The surface that this binder covers is a set of beta strands bordered by a helix and several loops, with a patch of isoleucines, a cluster of arginines and an acidic stretch along one side. It belongs to a DUF4258 domain-containing protein from Archaea, and the sequence here may be one domain of that protein. All structures and binding effects described are inferred by computation, not observed in experiments.

Target sequence: MEQFEEIRKIALELFERRKFTISKHANERMVERRISHSDIKLVLLYGSLYRQETDEYGDIRYTMRGWNQESRNIRIAFIVKNLLIIITVIREEEI

Starting minibinder, 64 residues: QNLIEEFFNLIKQFFEAIEEDVEEDAGGRMSEEEIVAEAAKYTKEDTYELYKYFMLEDELNQLQ

In silico complex, binder last:
Amino acid sequence: MEQFEEIRKIALELFERRKFTISKHANERMVERRISHSDIKLVLLYGSLYRQETDEYGDIRYTMRGWNQESRNIRIAFIVKNLLIIITVIREEEI
Amino acid sequence: QNLIEEFFNLIKQFFEAIEEDVEEDAGGRMSEEEIVAEAAKYTKEDTYELYKYFMLEDELNQLQ
């Protein structure tokens, strides 16, 4: 049904409560591509599930796709535990 | 109580996600070996932050 919608709500709540971490790799990409925390929030709020991958131990990594304020598509890959762990931030290239 | 196993699972998740990102960013210009090496470098850099979060969670559970 909408198990992802429950995860999205939890991830958004964790993000808004500042219970998140962003990997060093993701931070470097955000600096290079001028992606802000507000852009991540927009993806969590209005984005859609792009990919869901379950590892051999049952842990699930989610990738969402959405838009930033500059009309560029971005994807974020994250894991939800007792905090939101943001692993990658990808800006889809366009001219 | 497989604390070590949970930690390694998180590292594996970081590696896999970062590898996909590096591969996409390269656009076919990097060999598989170069992609793996780049992803491992970033994963290593994040290992201490993962360990810190994992250890803090365990310590908080024990304080209850």
């Amino acid at each position: 049904m909408e198990q992802f919608e429950e995860i999205r709500k939890i991830a958004l709540e964790l993000f808004e409560r500042r219970k998140f971490t962003i990997s060093k790799h993701a931070n470097e990409r955000m600096v290079e591509r001028r992606i802000s925390h507000s852009d991540i929030k927009l993806v969590l709020l209005y984005g859609s599930l792009y990919r869901q991958e379950t590892d051999e131990y049952g842990d699930i990594r989610y990738t969402m796709r959405g838009w930033n304020q500059e009309s560029r598509n971005i994807r974020i890959a994250f894991i939800v535990k007792n905090l939101l762990i943001i692993i990658t931030v990808i800006r889809e290239e366009e001219i | 109580q497989n604390l070590i196993e949970e930690f390694f699972n998180l590292i594996k998740q970081f590696f896999e996600a970062i590898e996909e990102d590096v591969e996409e960013d390269a656009g076919g210009r990097m060999s598989e070996e170069e992609i793996v090496a780049e992803a491992a470098k970033y994963t290593k850099e994040d290992t201490y932050e993962l360990y810190k979060y994992f250890m803090l969670e365990d310590e908080l559970n024990q304080l209850q």

The binder's first helix sets F14 against target I85 and I87, and extends E16, E20, D21, E24 and D25 toward the arginines. Its second helix runs past target H25, K24 and T21 to the loop holding N82 and L83. Each variant is compared with the parent sequence, meaning the best design up to that point, and every swap is in the binder.

The first variant makes E24R and D25F in the first helix, where E24 forms a salt bridge with target R75 and D25 pairs with R29 and R33. The swaps seem to diminish predicted affinity greatly, and the binder can no longer be placed reliably. Trading acids for a positive charge and a bulky ring probably suits these arginines poorly.

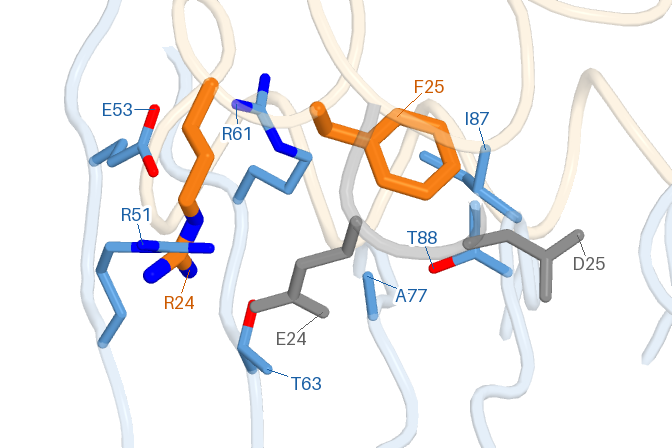
D25F and E24R are laid onto the parent's pose, with old side chains gray, new ones orange and target residues, including R51, R61 and T88, blue. In every panel, a dashed line is a polar contact in that particular model; the text goes by what most predictions agree on, which may be fewer bonds.

D46E and Y53H alter the second helix, where D46 touches target S23 and K24, and Y53 meets T21 and L83. Predicted binding with this pair holds, and the parent sequence stays. E46 hydrogen-bonds to the backbone of target K24 and H25, while H53 finds no lasting partner, so a gain may offset a loss.

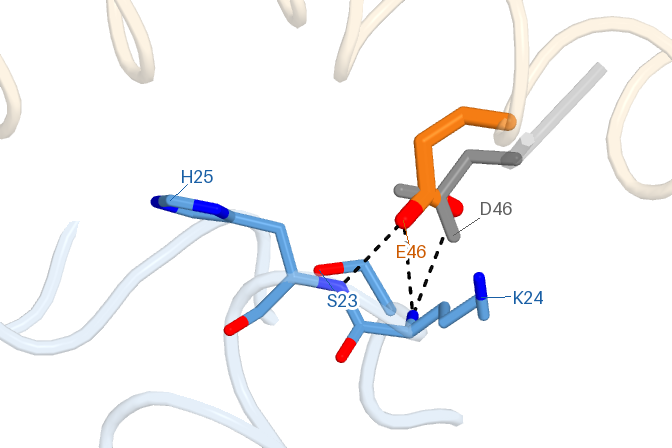
D46E is shown beside target S23, K24 and H25.

Q13M replaces a glutamine that hydrogen-bonds to target D55 and R61, and A17W an alanine lying against R61 and I87. With both in place, binding is expected to fall far below that of the parent sequence. No dependable binding arrangement emerges. Methionine cannot reproduce those hydrogen bonds, and tryptophan may be too large for the alanine's space.

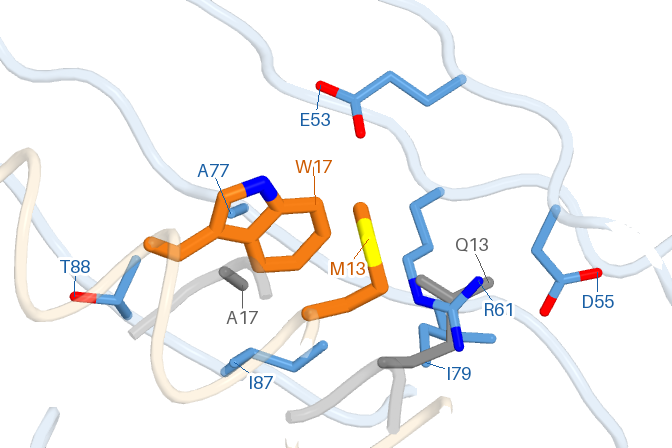
A17W and Q13M appear with target D55, R61, I79 and I87.

L10Y changes a leucine that only grazes target I79 and K81, while Y42S removes a ring resting on target H25. As modeled, the pair appears to impair binding severely, leaving the binder's position uncertain. Crowding at position 10 and lost packing at 42 are both plausible causes.

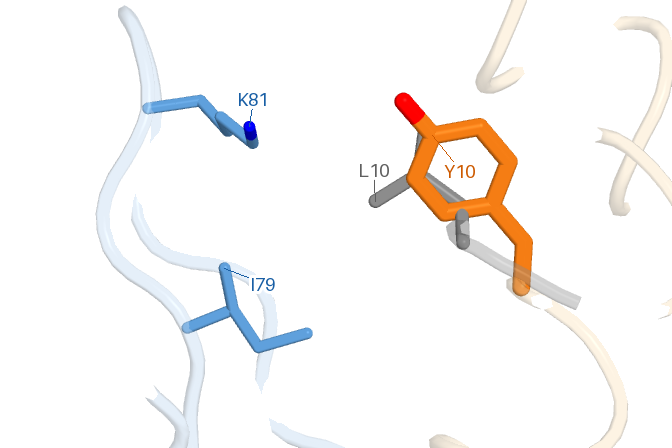
L10Y is overlaid on the parent's pose near target I79 and K81.

F14P and E24L replace the ring that lies on target S23, I85 and I87 and the acid that pairs with R75. They leave the design a much weaker binder in prediction, with no trustworthy placement. Proline likely distorts the first helix as well as removing hydrophobic contact, and leucine cannot form the salt bridge.

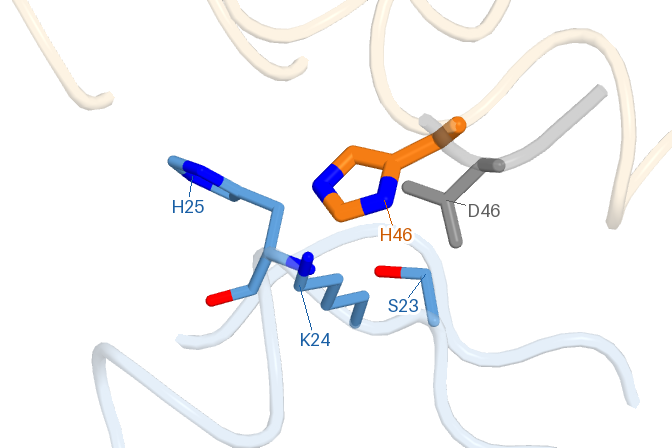
F14P is overlaid on the parent's pose beside target S23, I85 and I87.

I must correct the order here: the N9Y variant belongs before F14P. The complete text in its proper order follows from that variant's place.

N9Y and D46H, made just before the F14P pair, replace residues touching target Y57 and target S23 and K24, respectively. They seem to diminish predicted affinity, and the complex is too uncertain for contacts to explain why. Neither this pair nor the F14P pair is kept.

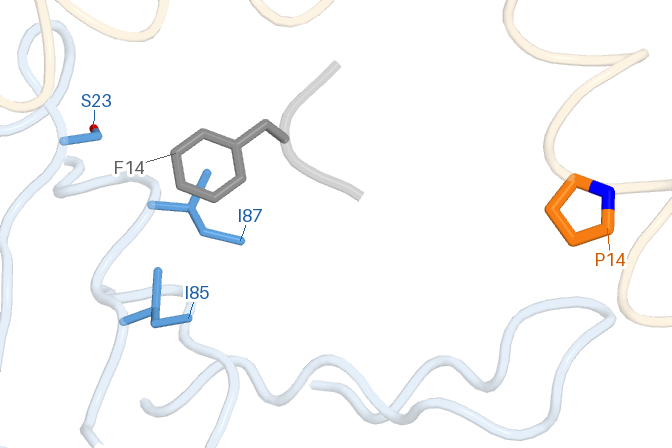
F14P is drawn on the parent's pose with target S23, I85 and I87.

N9S and D46A put small side chains where N9 meets target Y57 and D46 hydrogen-bonds to the backbone of K24. Predicted binding with them holds, and they are not carried forward. S9 hydrogen-bonds to target D55 and D59, whereas A46 makes no lasting contact. The new bonds may compensate, or D46 may contribute little here.

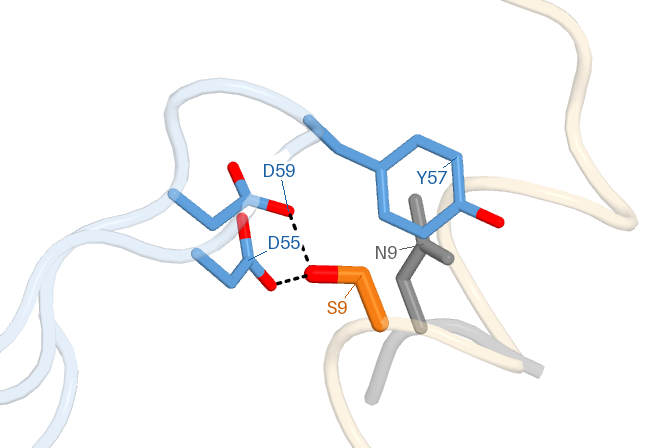
N9S is shown with target D55, Y57 and D59.

Q13H and Y53I change both helices: Q13 contacts target D55, R61 and I79, and Y53 hydrogen-bonds to T21 and leans on L83. Binding is expected to increase, and this variant becomes the parent sequence. H13 keeps the hydrogen bonds and adds packing against D55 and R61, while I53 settles on target T21 and I85. Closer packing with the polar bonds at 13 preserved is a likely reason, though neither swap can be credited alone.

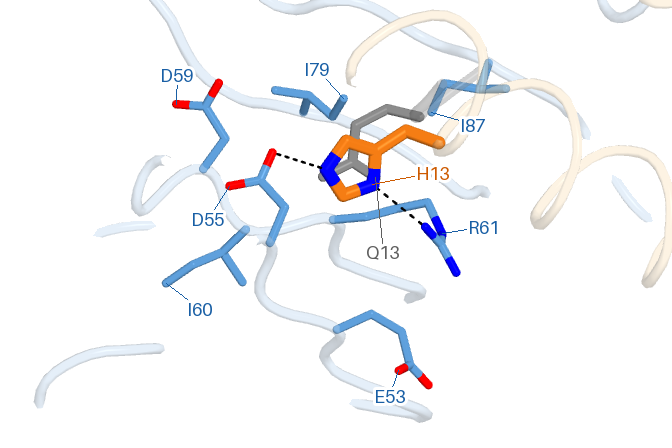
Q13H sits among target D55, D59, R61 and I79.

E24K reverses a charge paired with target R75, and I53V shortens the side chain on T21 and I85. The modeled pair appears to impair binding. V53 retains the same partners, but K24 puts a positive charge beside R75, making repulsion the likelier explanation.

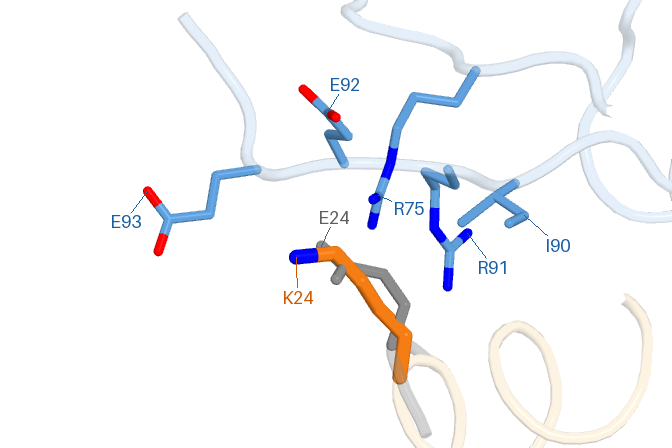
E24K is shown near target R75, I90 and E92.

L10V alters a leucine in faint contact with target I79, and L60H one that rests on N82. They leave the design a weaker predicted binder. V10 now lies against I79, but H60 has no stable partner, and binder E20 loses its salt bridge to target R75. Either the lost loop contact or a shift in the first helix could be responsible.

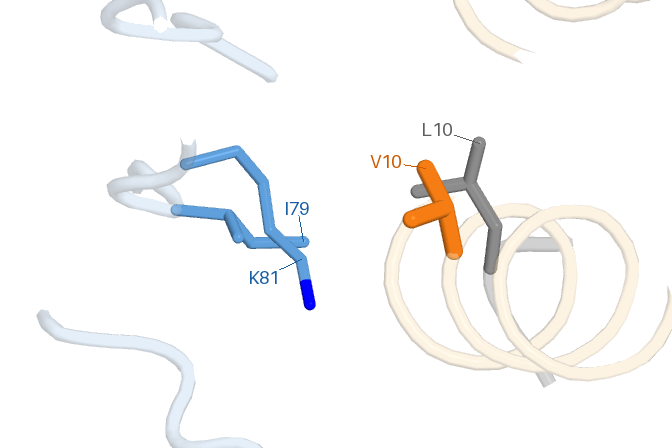
L10V appears beside target I79 and K81.

N9Q lengthens a residue that contacts target D55 and Y57, and E49D shortens one that only brushes K24. The swaps seem to enhance predicted affinity, and both enter the parent sequence. Q9 stays against D55 and Y57 but gives up a hydrogen bond to D55. D49 hydrogen-bonds to the backbone of target K24, and binder D46 gains a salt bridge with that lysine, suggesting that a firmer hold there helps.

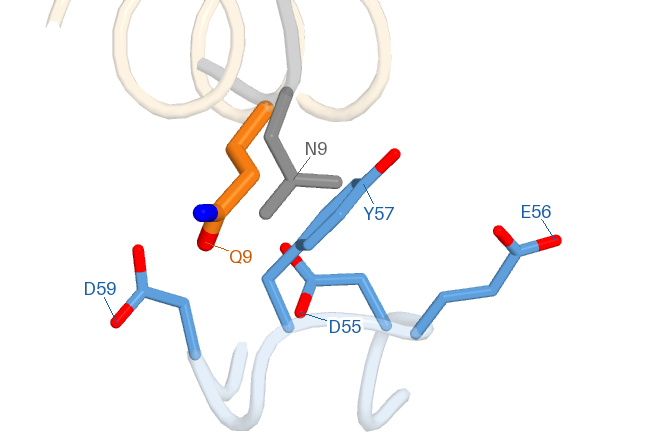
N9Q is shown with target D55, E56, Y57 and D59.

E16P and D46H remove acids that form salt bridges with target R61 and K24, respectively. Computed binding with them worsens sharply, and no reliable complex results. Beyond the lost charge pairs, proline probably disrupts the first helix, since it cannot donate a backbone hydrogen bond.

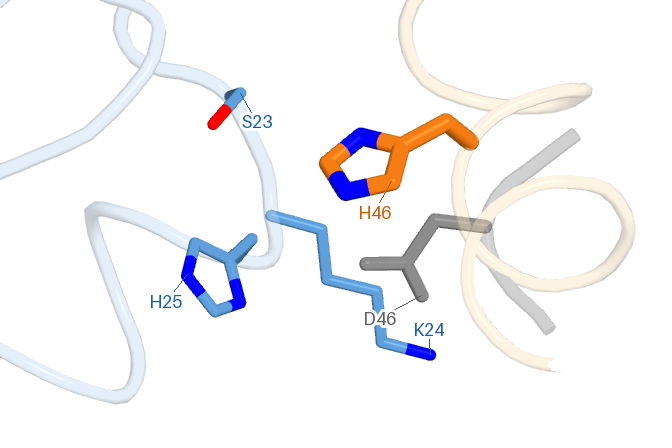
D46H is drawn with target S23, K24 and H25.

E57I and N61A lie late in the second helix. Both old residues hydrogen-bond to target N82, and E57 also bonds to the backbone of N82 and L83. Binding is expected to decrease relative to the parent sequence. I57 lies against target K81, L83 and I85, and A61 scarcely reaches N82. Nonpolar contact apparently does not replace the hydrogen bonds to this loop.

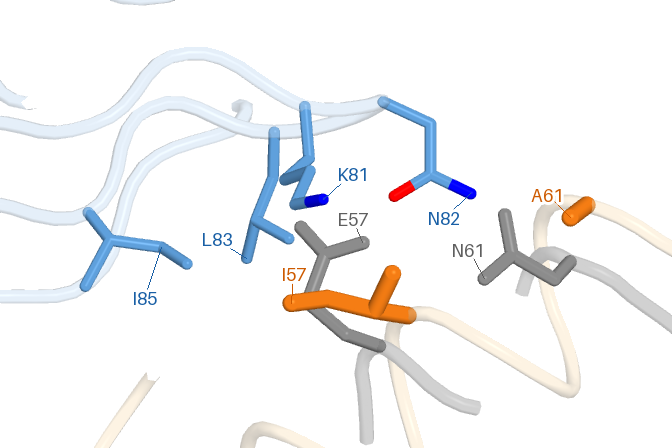
E57I and N61A face target K81, N82, L83 and I85.

D21L replaces an acid engaging target H25, R29, R33 and I90, and D49Y the one bonded to the backbone of K24. In the model, the pair appears to impair binding heavily, and the binder has no well-defined position. Leucine probably leaves the arginines short of a partner, and tyrosine may not fit where aspartate does.

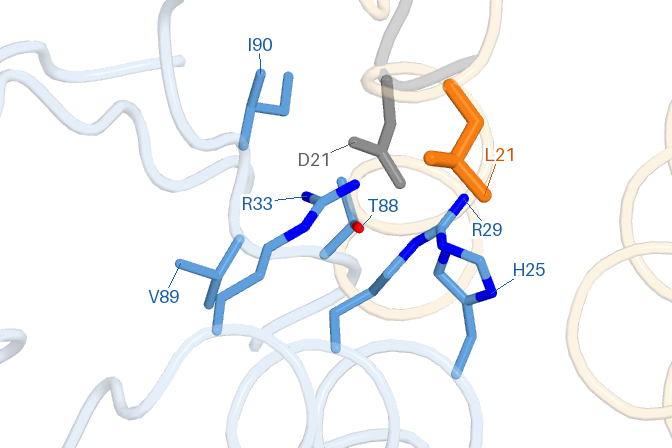
D21L is laid onto the parent's pose near target H25, R29, R33 and I90.

E16R reverses the charge paired with target R61, and D49E restores glutamate at the contact with K24. Together they make a weaker predicted binder. R16 hardly meets R61, E49 has no lasting contact, and binder D46 loses its salt bridge. This fits a preference for the shorter acid at 49, although the charge reversal could also account for the result.

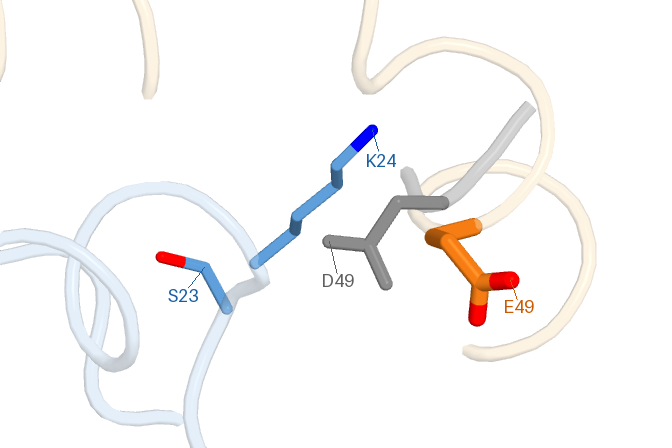
D49E is shown beside target S23 and K24.

D25Q neutralizes an acid paired with target R33, and L56Q puts an amide where leucine touches L83. The swaps seem to enhance predicted affinity, and both are carried forward. Q25 lies along R33 and hydrogen-bonds to the backbone of target R91, while Q56 stays on L83. The new backbone bond may help outweigh the losses, which include binder D21's bonds to target H25 and R29.

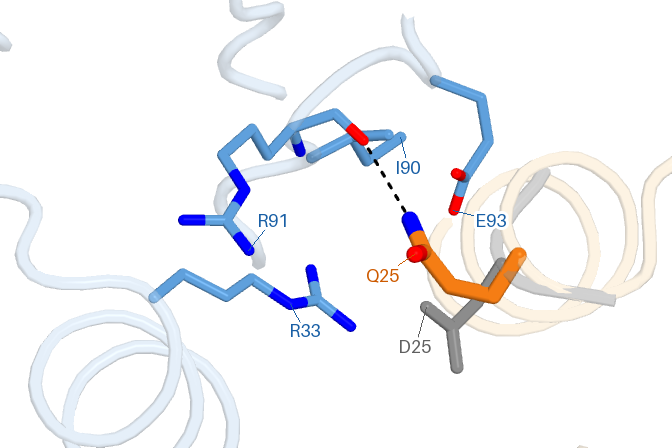
D25Q appears with target R33, I90, R91 and E93.

Q25D reverts the residue touching target R33 and R91, and D46H replaces an acid that pairs with K24 but sits near target E28. Predicted binding with these swaps worsens, so the parent sequence stays. D25 regains its salt bridge and D21 its earlier bonds, while H46 rests on K24 and H25. Losing the R91 backbone bond, the K24 charge pair, or both probably costs more than is recovered.

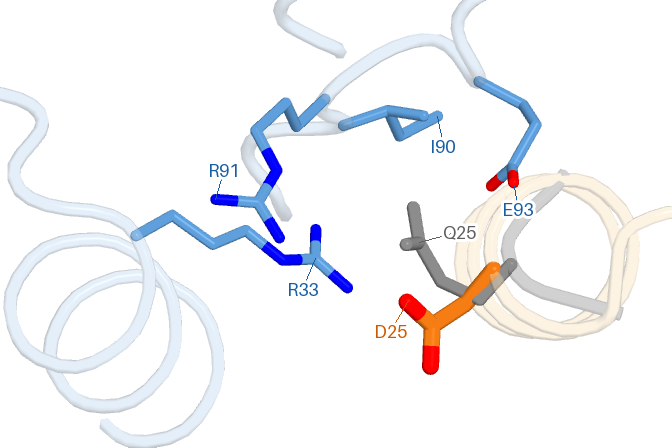
Q25D is shown near target R33, I90, R91 and E93.

The best design overall carries N9Q, Q13H, D25Q, E49D, Y53I and L56Q. It is predicted to bind far better than the start, and its interface is modeled with confidence.

Final sequence: QNLIEEFFQLIKHFFEAIEEDVEEQAGGRMSEEEIVAEAAKYTKEDTYDLYKIFMQEDELNQLQ

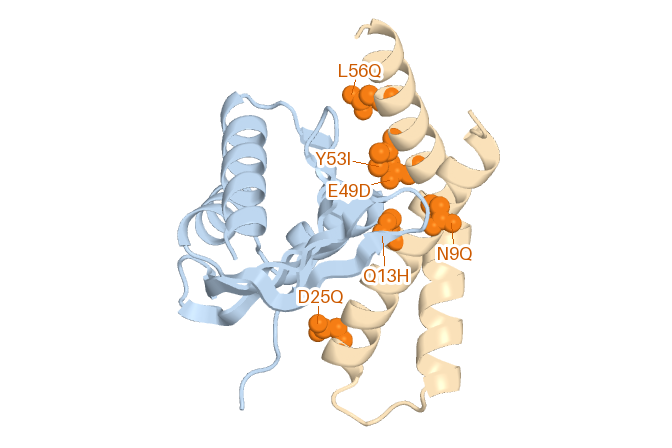
The whole final complex shows the target in pale blue and the binder in pale orange, with side chains that differ from the start as orange spheres.

Because the swaps come in pairs, preferences at single positions remain inferences. On the binder's first helix, the predictions favor histidine at 13 between target D55 and R61, phenylalanine at 14 against H25 and I87, and acids at 16, 20, 21 and 24 facing the arginines. They also favor glutamine at 25, which reaches the backbone of target R91.

On the second helix, they favor a short acid at 49 supported by D46 at target K24, isoleucine at 53 against T21 and I85, and hydrogen-bonding side chains at 57 and 61 for the N82 loop, with leucine at 60 alongside. They weigh against proline in the first helix, positive or hydrophobic replacements for its arginine-facing acids, large aromatic rings at 9, 10, 17 and 49, and histidine at 46.